Notebook: a 68-residue minibinder against a bacterial DUF3630 domain protein

The most distinctive residue at this site is a tryptophan on one strand of the target, a broad aromatic surface with acidic, basic and greasy neighbors. The target is a DUF3630 domain-containing protein from Oceanospirillaceae bacterium, and the sequence used may be only one domain of it. Structures and binding outcomes alike were computed here; nothing was measured at the bench.

Target sequence: MSHFLSTSVMSQPDIEIYVKGPTAEQIQEWLVSRFDSLTVTSQGKQRCHFLASWQGMEFEVIVLLRVQDGFTSIWFNHSQLPWSDDKSCAQQALLEIESAALQIRCVASGWQEGDAPDQWLHLDKDGEQLISWPQ

Starting binder sequence: MKTVTLFASEGEDIIRIEIEVEDDNGDIRAYPFNLPKDEAESILERAKELGSTDQEVAEAALDLLLNR

This is the structural model for those sequences.
Amino acid sequence: MSHFLSTSVMSQPDIEIYVKGPTAEQIQEWLVSRFDSLTVTSQGKQRCHFLASWQGMEFEVIVLLRVQDGFTSIWFNHSQLPWSDDKSCAQQALLEIESAALQIRCVASGWQEGDAPDQWLHLDKDGEQLISWPQ
Amino acid sequence: MKTVTLFASEGEDIIRIEIEVEDDNGDIRAYPFNLPKDEAESILERAKELGSTDQEVAEAALDLLLNR
Repeated sequence: MSHFLSTSVMSQPDIEIYVKGPTAEQIQEWLVSRFDSLTVTSQGKQRCHFLASWQGMEFEVIVLLRVQDGFTSIWFNHSQLPWSDDKSCAQQALLEIESAALQIRCVASGWQEGDAPDQWLHLDKDGEQLISWPQ
Repeated sequence: MKTVTLFASEGEDIIRIEIEVEDDNGDIRAYPFNLPKDEAESILERAKELGSTDQEVAEAALDLLLNR
């Protein structure tokens, strides 16, 4: 008797990137350009929640300004958006967000068991680096 | 006197908890946490046991999250 387990290694339940350099307005302009619609559902001084739509799916997007070392968190409450993982999202954001001295970070390990904690991917105009970024 | 506020957003497999701390100068620091649903629900339930007001619950949740 055999038992087959199929595990998706590349699937993530959500996408999150951290960006340094852009204003809230530049981030919102980028989000508007990526999705079919984007509506503010709640906001505060350094927080904005959106409802986005993409190809018939609706999901929450949350922007938290300057949560760590000047980096702003952008969290997408859905997997399989235009990007399949955090790295793909970060690479696209690096190309498209209009900001001087843009820096982007995302978790290097994603959900894969066995990766070192605090290991992150840092992206800027000079390339990609693995870094330690304690939370 | 600072103000502590808690927001929770439910995803497919996680709950994202955001806690905002506003100090006396009006400066805000936000703490995001993405947790498996069971863990987030346990933390939120425990915080509600520890706090009597929304402010106290948010403070307790932040302490639990930072020390987990």

The tryptophan is the target's W75. In the starting model, three binder residues lay against it: S9 on strand 1, and I14 and R16 on strand 2. R16 also formed a salt bridge with the target's E16 and a hydrogen bond to its S73, while S9 hydrogen-bonded to the target's E60. Further along strand 2, the binder's E18, E20 and E22 faced a region holding the target's H49, I62, L64, R47 and K45. F7 covered R47, and the backbone of E10 hydrogen-bonded to N77. On strand 3, I28 rested on K45, P32 sat over L64 and V67, and N34 hydrogen-bonded to E16. Each variant below was built on the incumbent, the best design at that point, and was compared with it.

Variant 1. Relative to the incumbent, E18->D was predicted to make the binder a poorer binder of the target. E18 sits mid-strand 2, where it had hydrogen-bonded to the target's H49 and lain against I62 and L64. The shorter D18 kept L64 but lost I62 and H49, and formed a salt bridge with R47 instead. Elsewhere, S9 lost its hydrogen bond to E60 and E20 lost its salt bridge with R47. The likely reason is reach: aspartate is one carbon shorter and covered less of the greasy patch. The incumbent stayed.

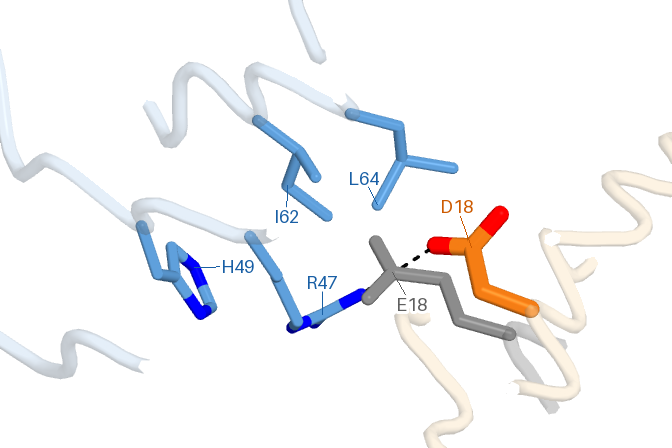
Close-up of E18->D with the target's R47, H49, I62 and L64; the old side chain is gray, the new one orange and the target's residues blue. The close-ups each come from a single predicted structure, whose polar contacts are dashed; the text counts only contacts that most of the models share.

Variant 2. Grafting R16->Y onto the incumbent was predicted to loosen its grip on the target by a wide margin. R16, also on strand 2, had been the busiest side chain in the interface: a salt bridge with the target's E16, a hydrogen bond to S73, and contact with W75. With tyrosine there, the model could not settle on a reliable placement, so no replacement contacts can be read. Tyrosine is aromatic and might have suited W75, but it carries no positive charge to answer E16, which probably mattered more. The swap was dropped.

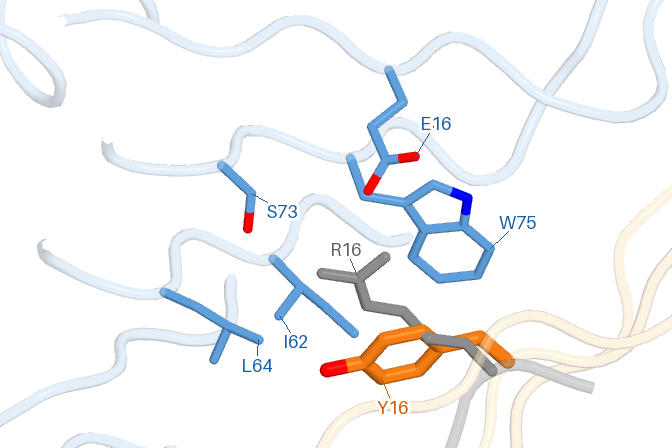
Close-up of R16->Y with the target's E16, I62, L64, S73 and W75.

Variant 3. LOG variant=N34->D outcome: binder likely much looser than the incumbent, by prediction. N34, on strand 3, had hydrogen-bonded to the target's E16. Aspartate is almost the same size as asparagine but negatively charged, and the modelled complex lost its dependable arrangement. Placing one acid beside another would be expected to repel, which fits the size of the drop. N34 was kept.

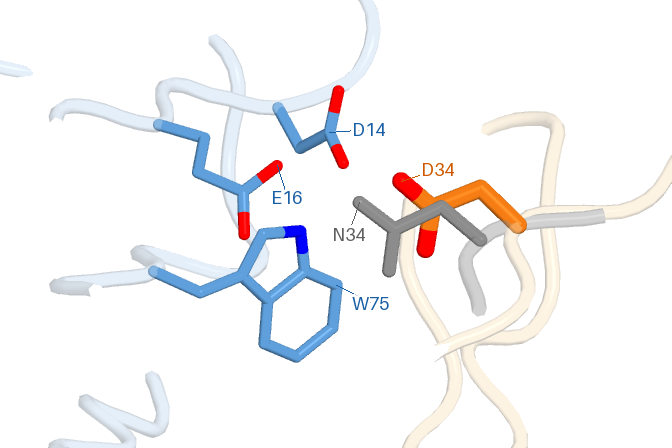
Close-up of N34->D with the target's D14, E16 and W75.

Variant 4. Summary for E22->N: a predicted setback. E22, toward the end of strand 2, had made a salt bridge with the target's K45. Asparagine is polar but neutral and shorter, and no trustworthy pose came back to show what it touched. The plausible cost is the lost charge pairing with the lysine. E22 remained in the incumbent.

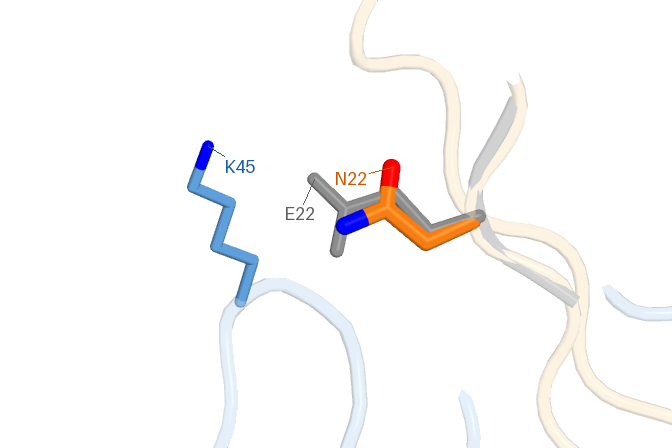
Close-up of E22->N with the target's K45.

Variant 5. Relative to the incumbent, A30->R was predicted to make the binder a much poorer binder of the target. A30 lies on strand 3, and its small side chain made only light contact with the target's L64 and V67. Arginine put a long, charged chain into that spot, and the modelled interface became unreliable. Size is the simplest explanation, since a position so close to the target may have no room for a side chain that large. The alanine stayed.

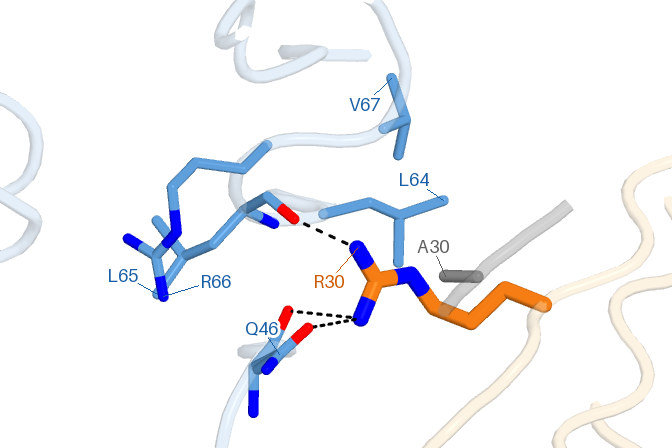
Close-up of A30->R with the target's Q46, L64, L65, R66 and V67.

Variant 6. Grafting R16->V onto the incumbent was predicted to loosen its grip on the target severely. This returned to the arginine that paired with the target's E16, hydrogen-bonded to S73 and covered W75. Valine is greasy and compact, able in principle to touch the tryptophan but not to pair with the acid or hydrogen-bond to the serine. Again no dependable pose emerged, and the missing charge is the likely culprit, as it was for tyrosine. R16 held its place.

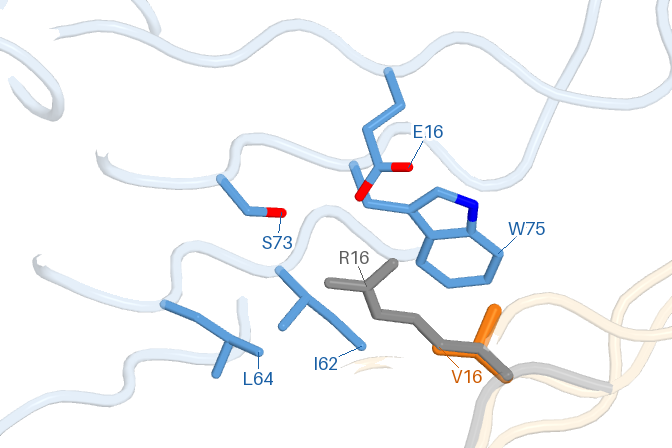
Close-up of R16->V, laid onto the earlier design's pose, with the target's E16, I62, L64, S73 and W75.

Variant 7. LOG variant=F7->V outcome: binder likely looser than the incumbent, by prediction. F7, on strand 1, had lain against the target's R47, its flat ring covering the arginine's long side chain. Valine is also hydrophobic but much smaller and not aromatic. The model gave no firm placement for the variant, so the loss can only be inferred: valine probably offered too little surface to cover R47. F7 was carried on.

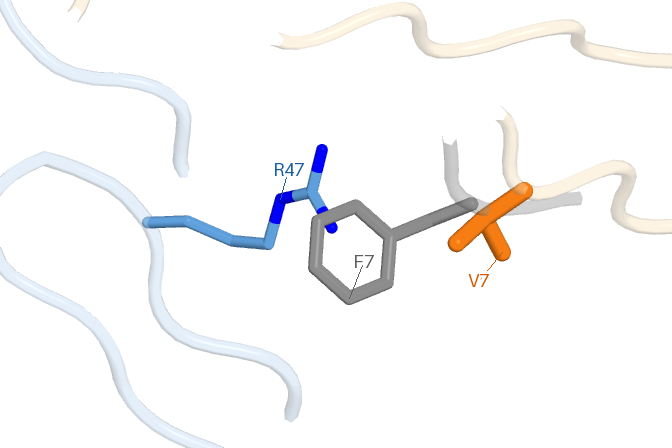
Close-up of F7->V with the target's R47.

Variant 8. Summary for R16->Q: a predicted setback. Glutamine was the closest neutral, polar stand-in tried for this arginine. It could still hydrogen-bond, but it could not form the salt bridge with the target's E16. The pose was not dependable here either, though the predicted drop was milder than with tyrosine or valine. That would fit a site where polarity helps a little but positive charge is what counts. The incumbent was unchanged.

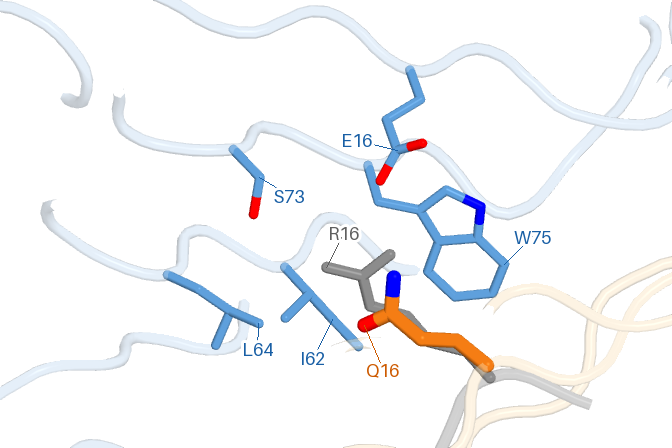
Close-up of R16->Q with the target's E16, I62, L64, S73 and W75.

Variant 9. Relative to the incumbent, I14->Y was predicted to make the binder a far poorer binder of the target. I14 opens strand 2 and had rested on the target's W75. Tyrosine might look like a natural partner for a tryptophan, yet the modelled interface lost its definition. The new side chain is larger and carries a hydroxyl, and it may simply have been too big for the space isoleucine filled. With only one swap tried here, that stays tentative. I14 was retained.

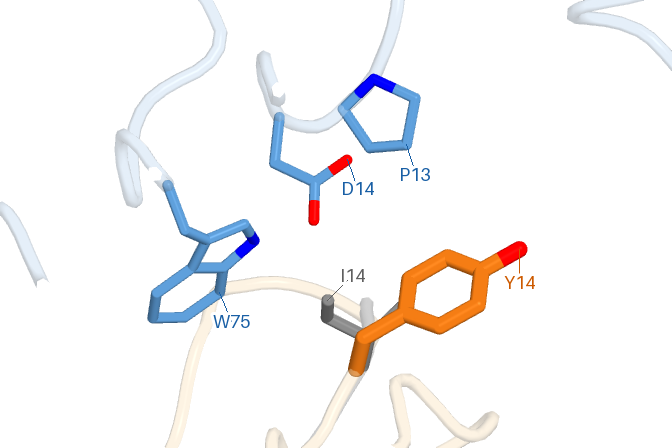
Close-up of I14->Y with the target's P13, D14 and W75.

Variant 10. Grafting R16->A onto the incumbent was predicted to loosen its grip on the target drastically. Alanine cut the side chain back to a single methyl group, removing the means to reach the target's E16, S73 or W75 as arginine had. No reliable pose was returned. Across tyrosine, valine, glutamine and alanine, the common factor was the loss of the positive charge facing E16. R16 stayed.

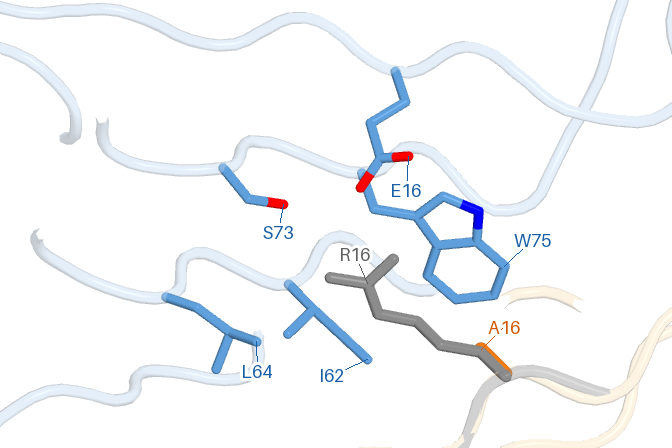
Close-up of R16->A, laid onto the earlier design's pose, with the target's E16, I62, L64, S73 and W75.

Variant 11. LOG variant=S9->T outcome: binder likely much tighter than the incumbent, by prediction. S9, on strand 1, had hydrogen-bonded to the target's E60 and touched W75. T9 gave up that hydrogen bond but kept W75 and added contact with I62. Threonine's extra methyl group probably suited this greasy corner. The neighborhood also rearranged: E18 exchanged its hydrogen bond to H49 for a salt bridge with R47, E20 let go of R47, I28 reached Q46, and R29 hydrogen-bonded to the backbone of V67. S9->T was carried forward as the new incumbent.

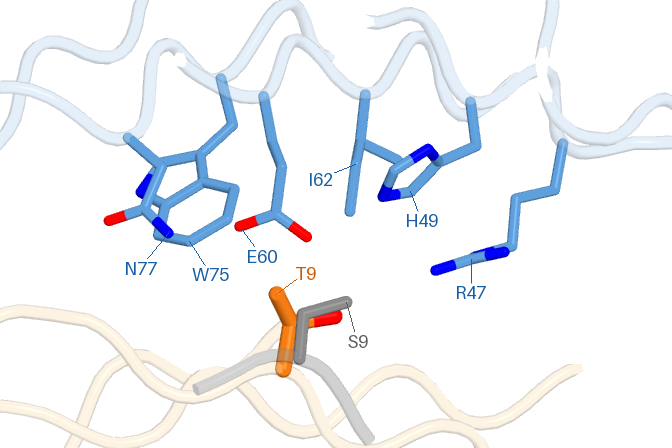
Close-up of S9->T with the target's R47, H49, E60, I62, W75 and N77.

Variant 12. Summary for R29->I: a predicted setback. On the new incumbent, the side chain of R29 on strand 3 hydrogen-bonded to the backbone of the target's V67. Isoleucine cannot make that bond, and it found no steady partner on the target. The backbone pairing between the neighboring A30 and the target's R66 disappeared too. Losing a polar side chain at this edge is a reasonable explanation, though the backbone loss may have contributed. R29 was kept.

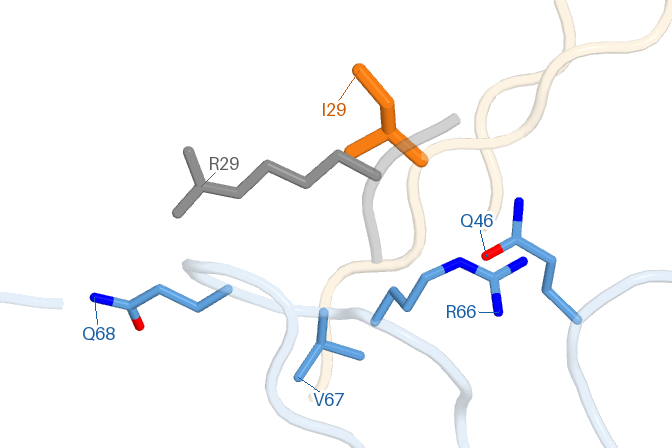
Close-up of R29->I with the target's Q46, R66, V67 and Q68.

Variant 13. Relative to the incumbent, E18->G was predicted to make the binder a much poorer binder of the target. E18 now paired with the target's R47 while lying against R47, I62 and L64. Glycine has no side chain with which to do any of this, and the model no longer found a convincing pose. Loss of both the charge and the covering bulk fits the result. E18 stayed.

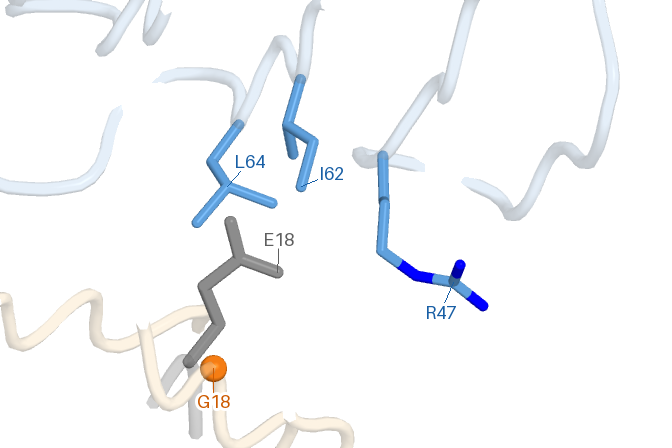
Close-up of E18->G with the target's R47, I62 and L64.

Variant 14. Grafting E18->R onto the incumbent was predicted to loosen its grip on the target greatly. Here the binder settled in a different pose, with R18 forming a salt bridge to the target's E16, a hydrogen bond to S73 and contact with W75. Those are the partners R16 had in the starting model, so individually sensible contacts did not rescue the variant. Reversing the charge probably made the original placement beside the target's R47 unfavorable. The incumbent kept its glutamate.

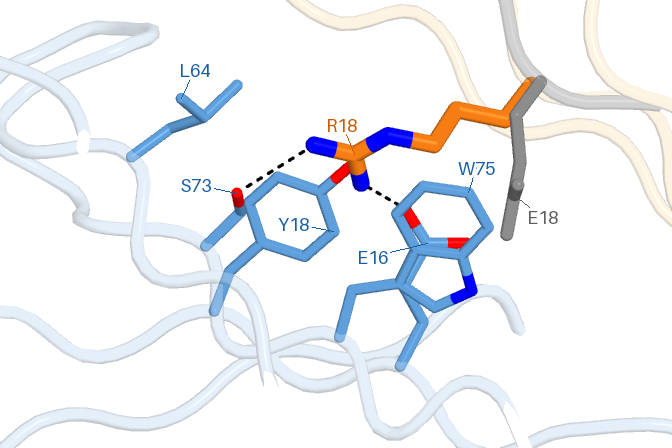
Close-up of E18->R, with the old binder laid onto the new pose, and the target's E16, Y18, L64, S73 and W75.

Variant 15. LOG variant=E20->Q outcome: binder likely tighter than the incumbent, by prediction. E20, on strand 2, had already lost its salt bridge with the target's R47 when S9->T came in, and touched only Q46. Q20 kept Q46 and added L64, while R29 lost its hydrogen bond to the backbone of V67. A charge without a partner was probably cheap to give up, and the neutral side chain lay against the leucine. E20->Q joined S9->T in the incumbent.

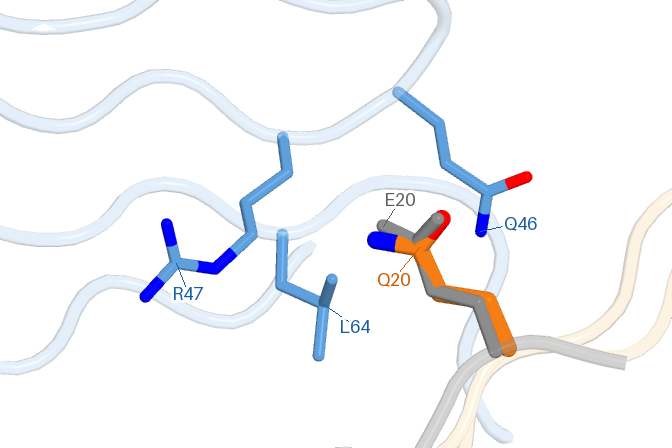
Close-up of E20->Q with the target's Q46, R47 and L64.

Variant 16. Summary for A30->G: a predicted improvement. A30 had touched the target's L64 and shared a backbone-to-backbone hydrogen bond with R66. G30 kept the backbone bond but gave up the contact with L64, while the side chain of Q20 gained a hydrogen bond to the backbone of K45. The direct contacts at position 30 do not explain the gain; the new bond from Q20 may. A30->G was carried forward.

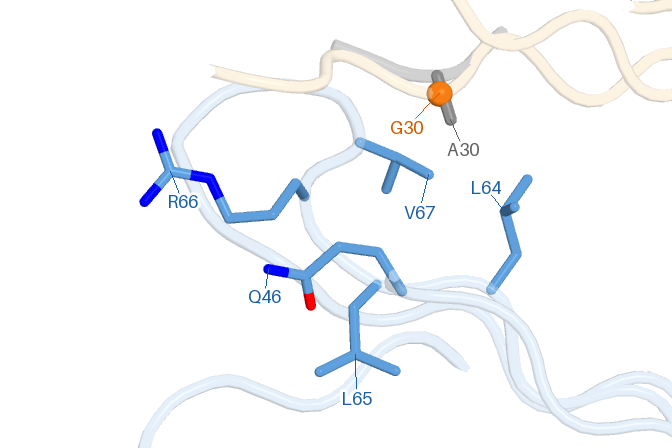
Close-up of A30->G with the target's Q46, L64, L65, R66 and V67.

The final incumbent, and the best design overall, carried S9->T + E20->Q + A30->G. It was predicted to bind far better than the starting design, with a confidently modelled interface.

Final binder sequence: MKTVTLFATEGEDIIRIEIQVEDDNGDIRGYPFNLPKDEAESILERAKELGSTDQEVAEAALDLLLNR

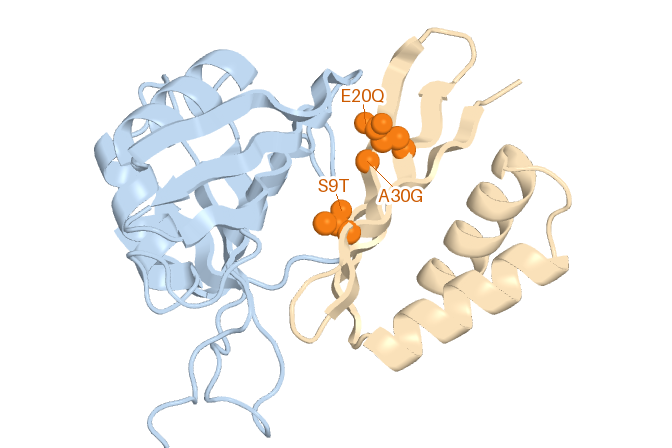
The whole final complex, with the target in pale blue, the binder in pale orange, and the side chains that differ from the start as orange spheres.

What this target wants from a binder, as far as the predictions go, begins with a positive charge facing E16. Binder position 16 favored arginine over every neutral replacement tried, and position 34 favored neutral asparagine over an acid. Around W75 and I62, the predictions favored compact side chains: threonine at 9, and isoleucine rather than tyrosine at 14.

Facing the target's basic residues, they favored glutamate at 18, long enough to reach I62 and L64 as well as R47, and glutamate at 22 opposite K45. Not every acid there was worth keeping, since glutamine did better at 20 once the salt bridge to R47 had gone. Phenylalanine at 7 suited R47 better than valine did.

On strand 3, position 30 favored very small residues, with glycine ahead of alanine and arginine far behind. Arginine at 29 was preferred to isoleucine, but its exact hydrogen bond seems less critical, because the design improved in E20->Q even as that bond was lost; in the final model R29 bonded to Q68 instead. E10, I28 and P32 kept contacts in the final model but were never varied, so their importance is untested. The things to avoid are neutral residues at 16, added acid near E16, reversed charge beside R47, and bulk at 30.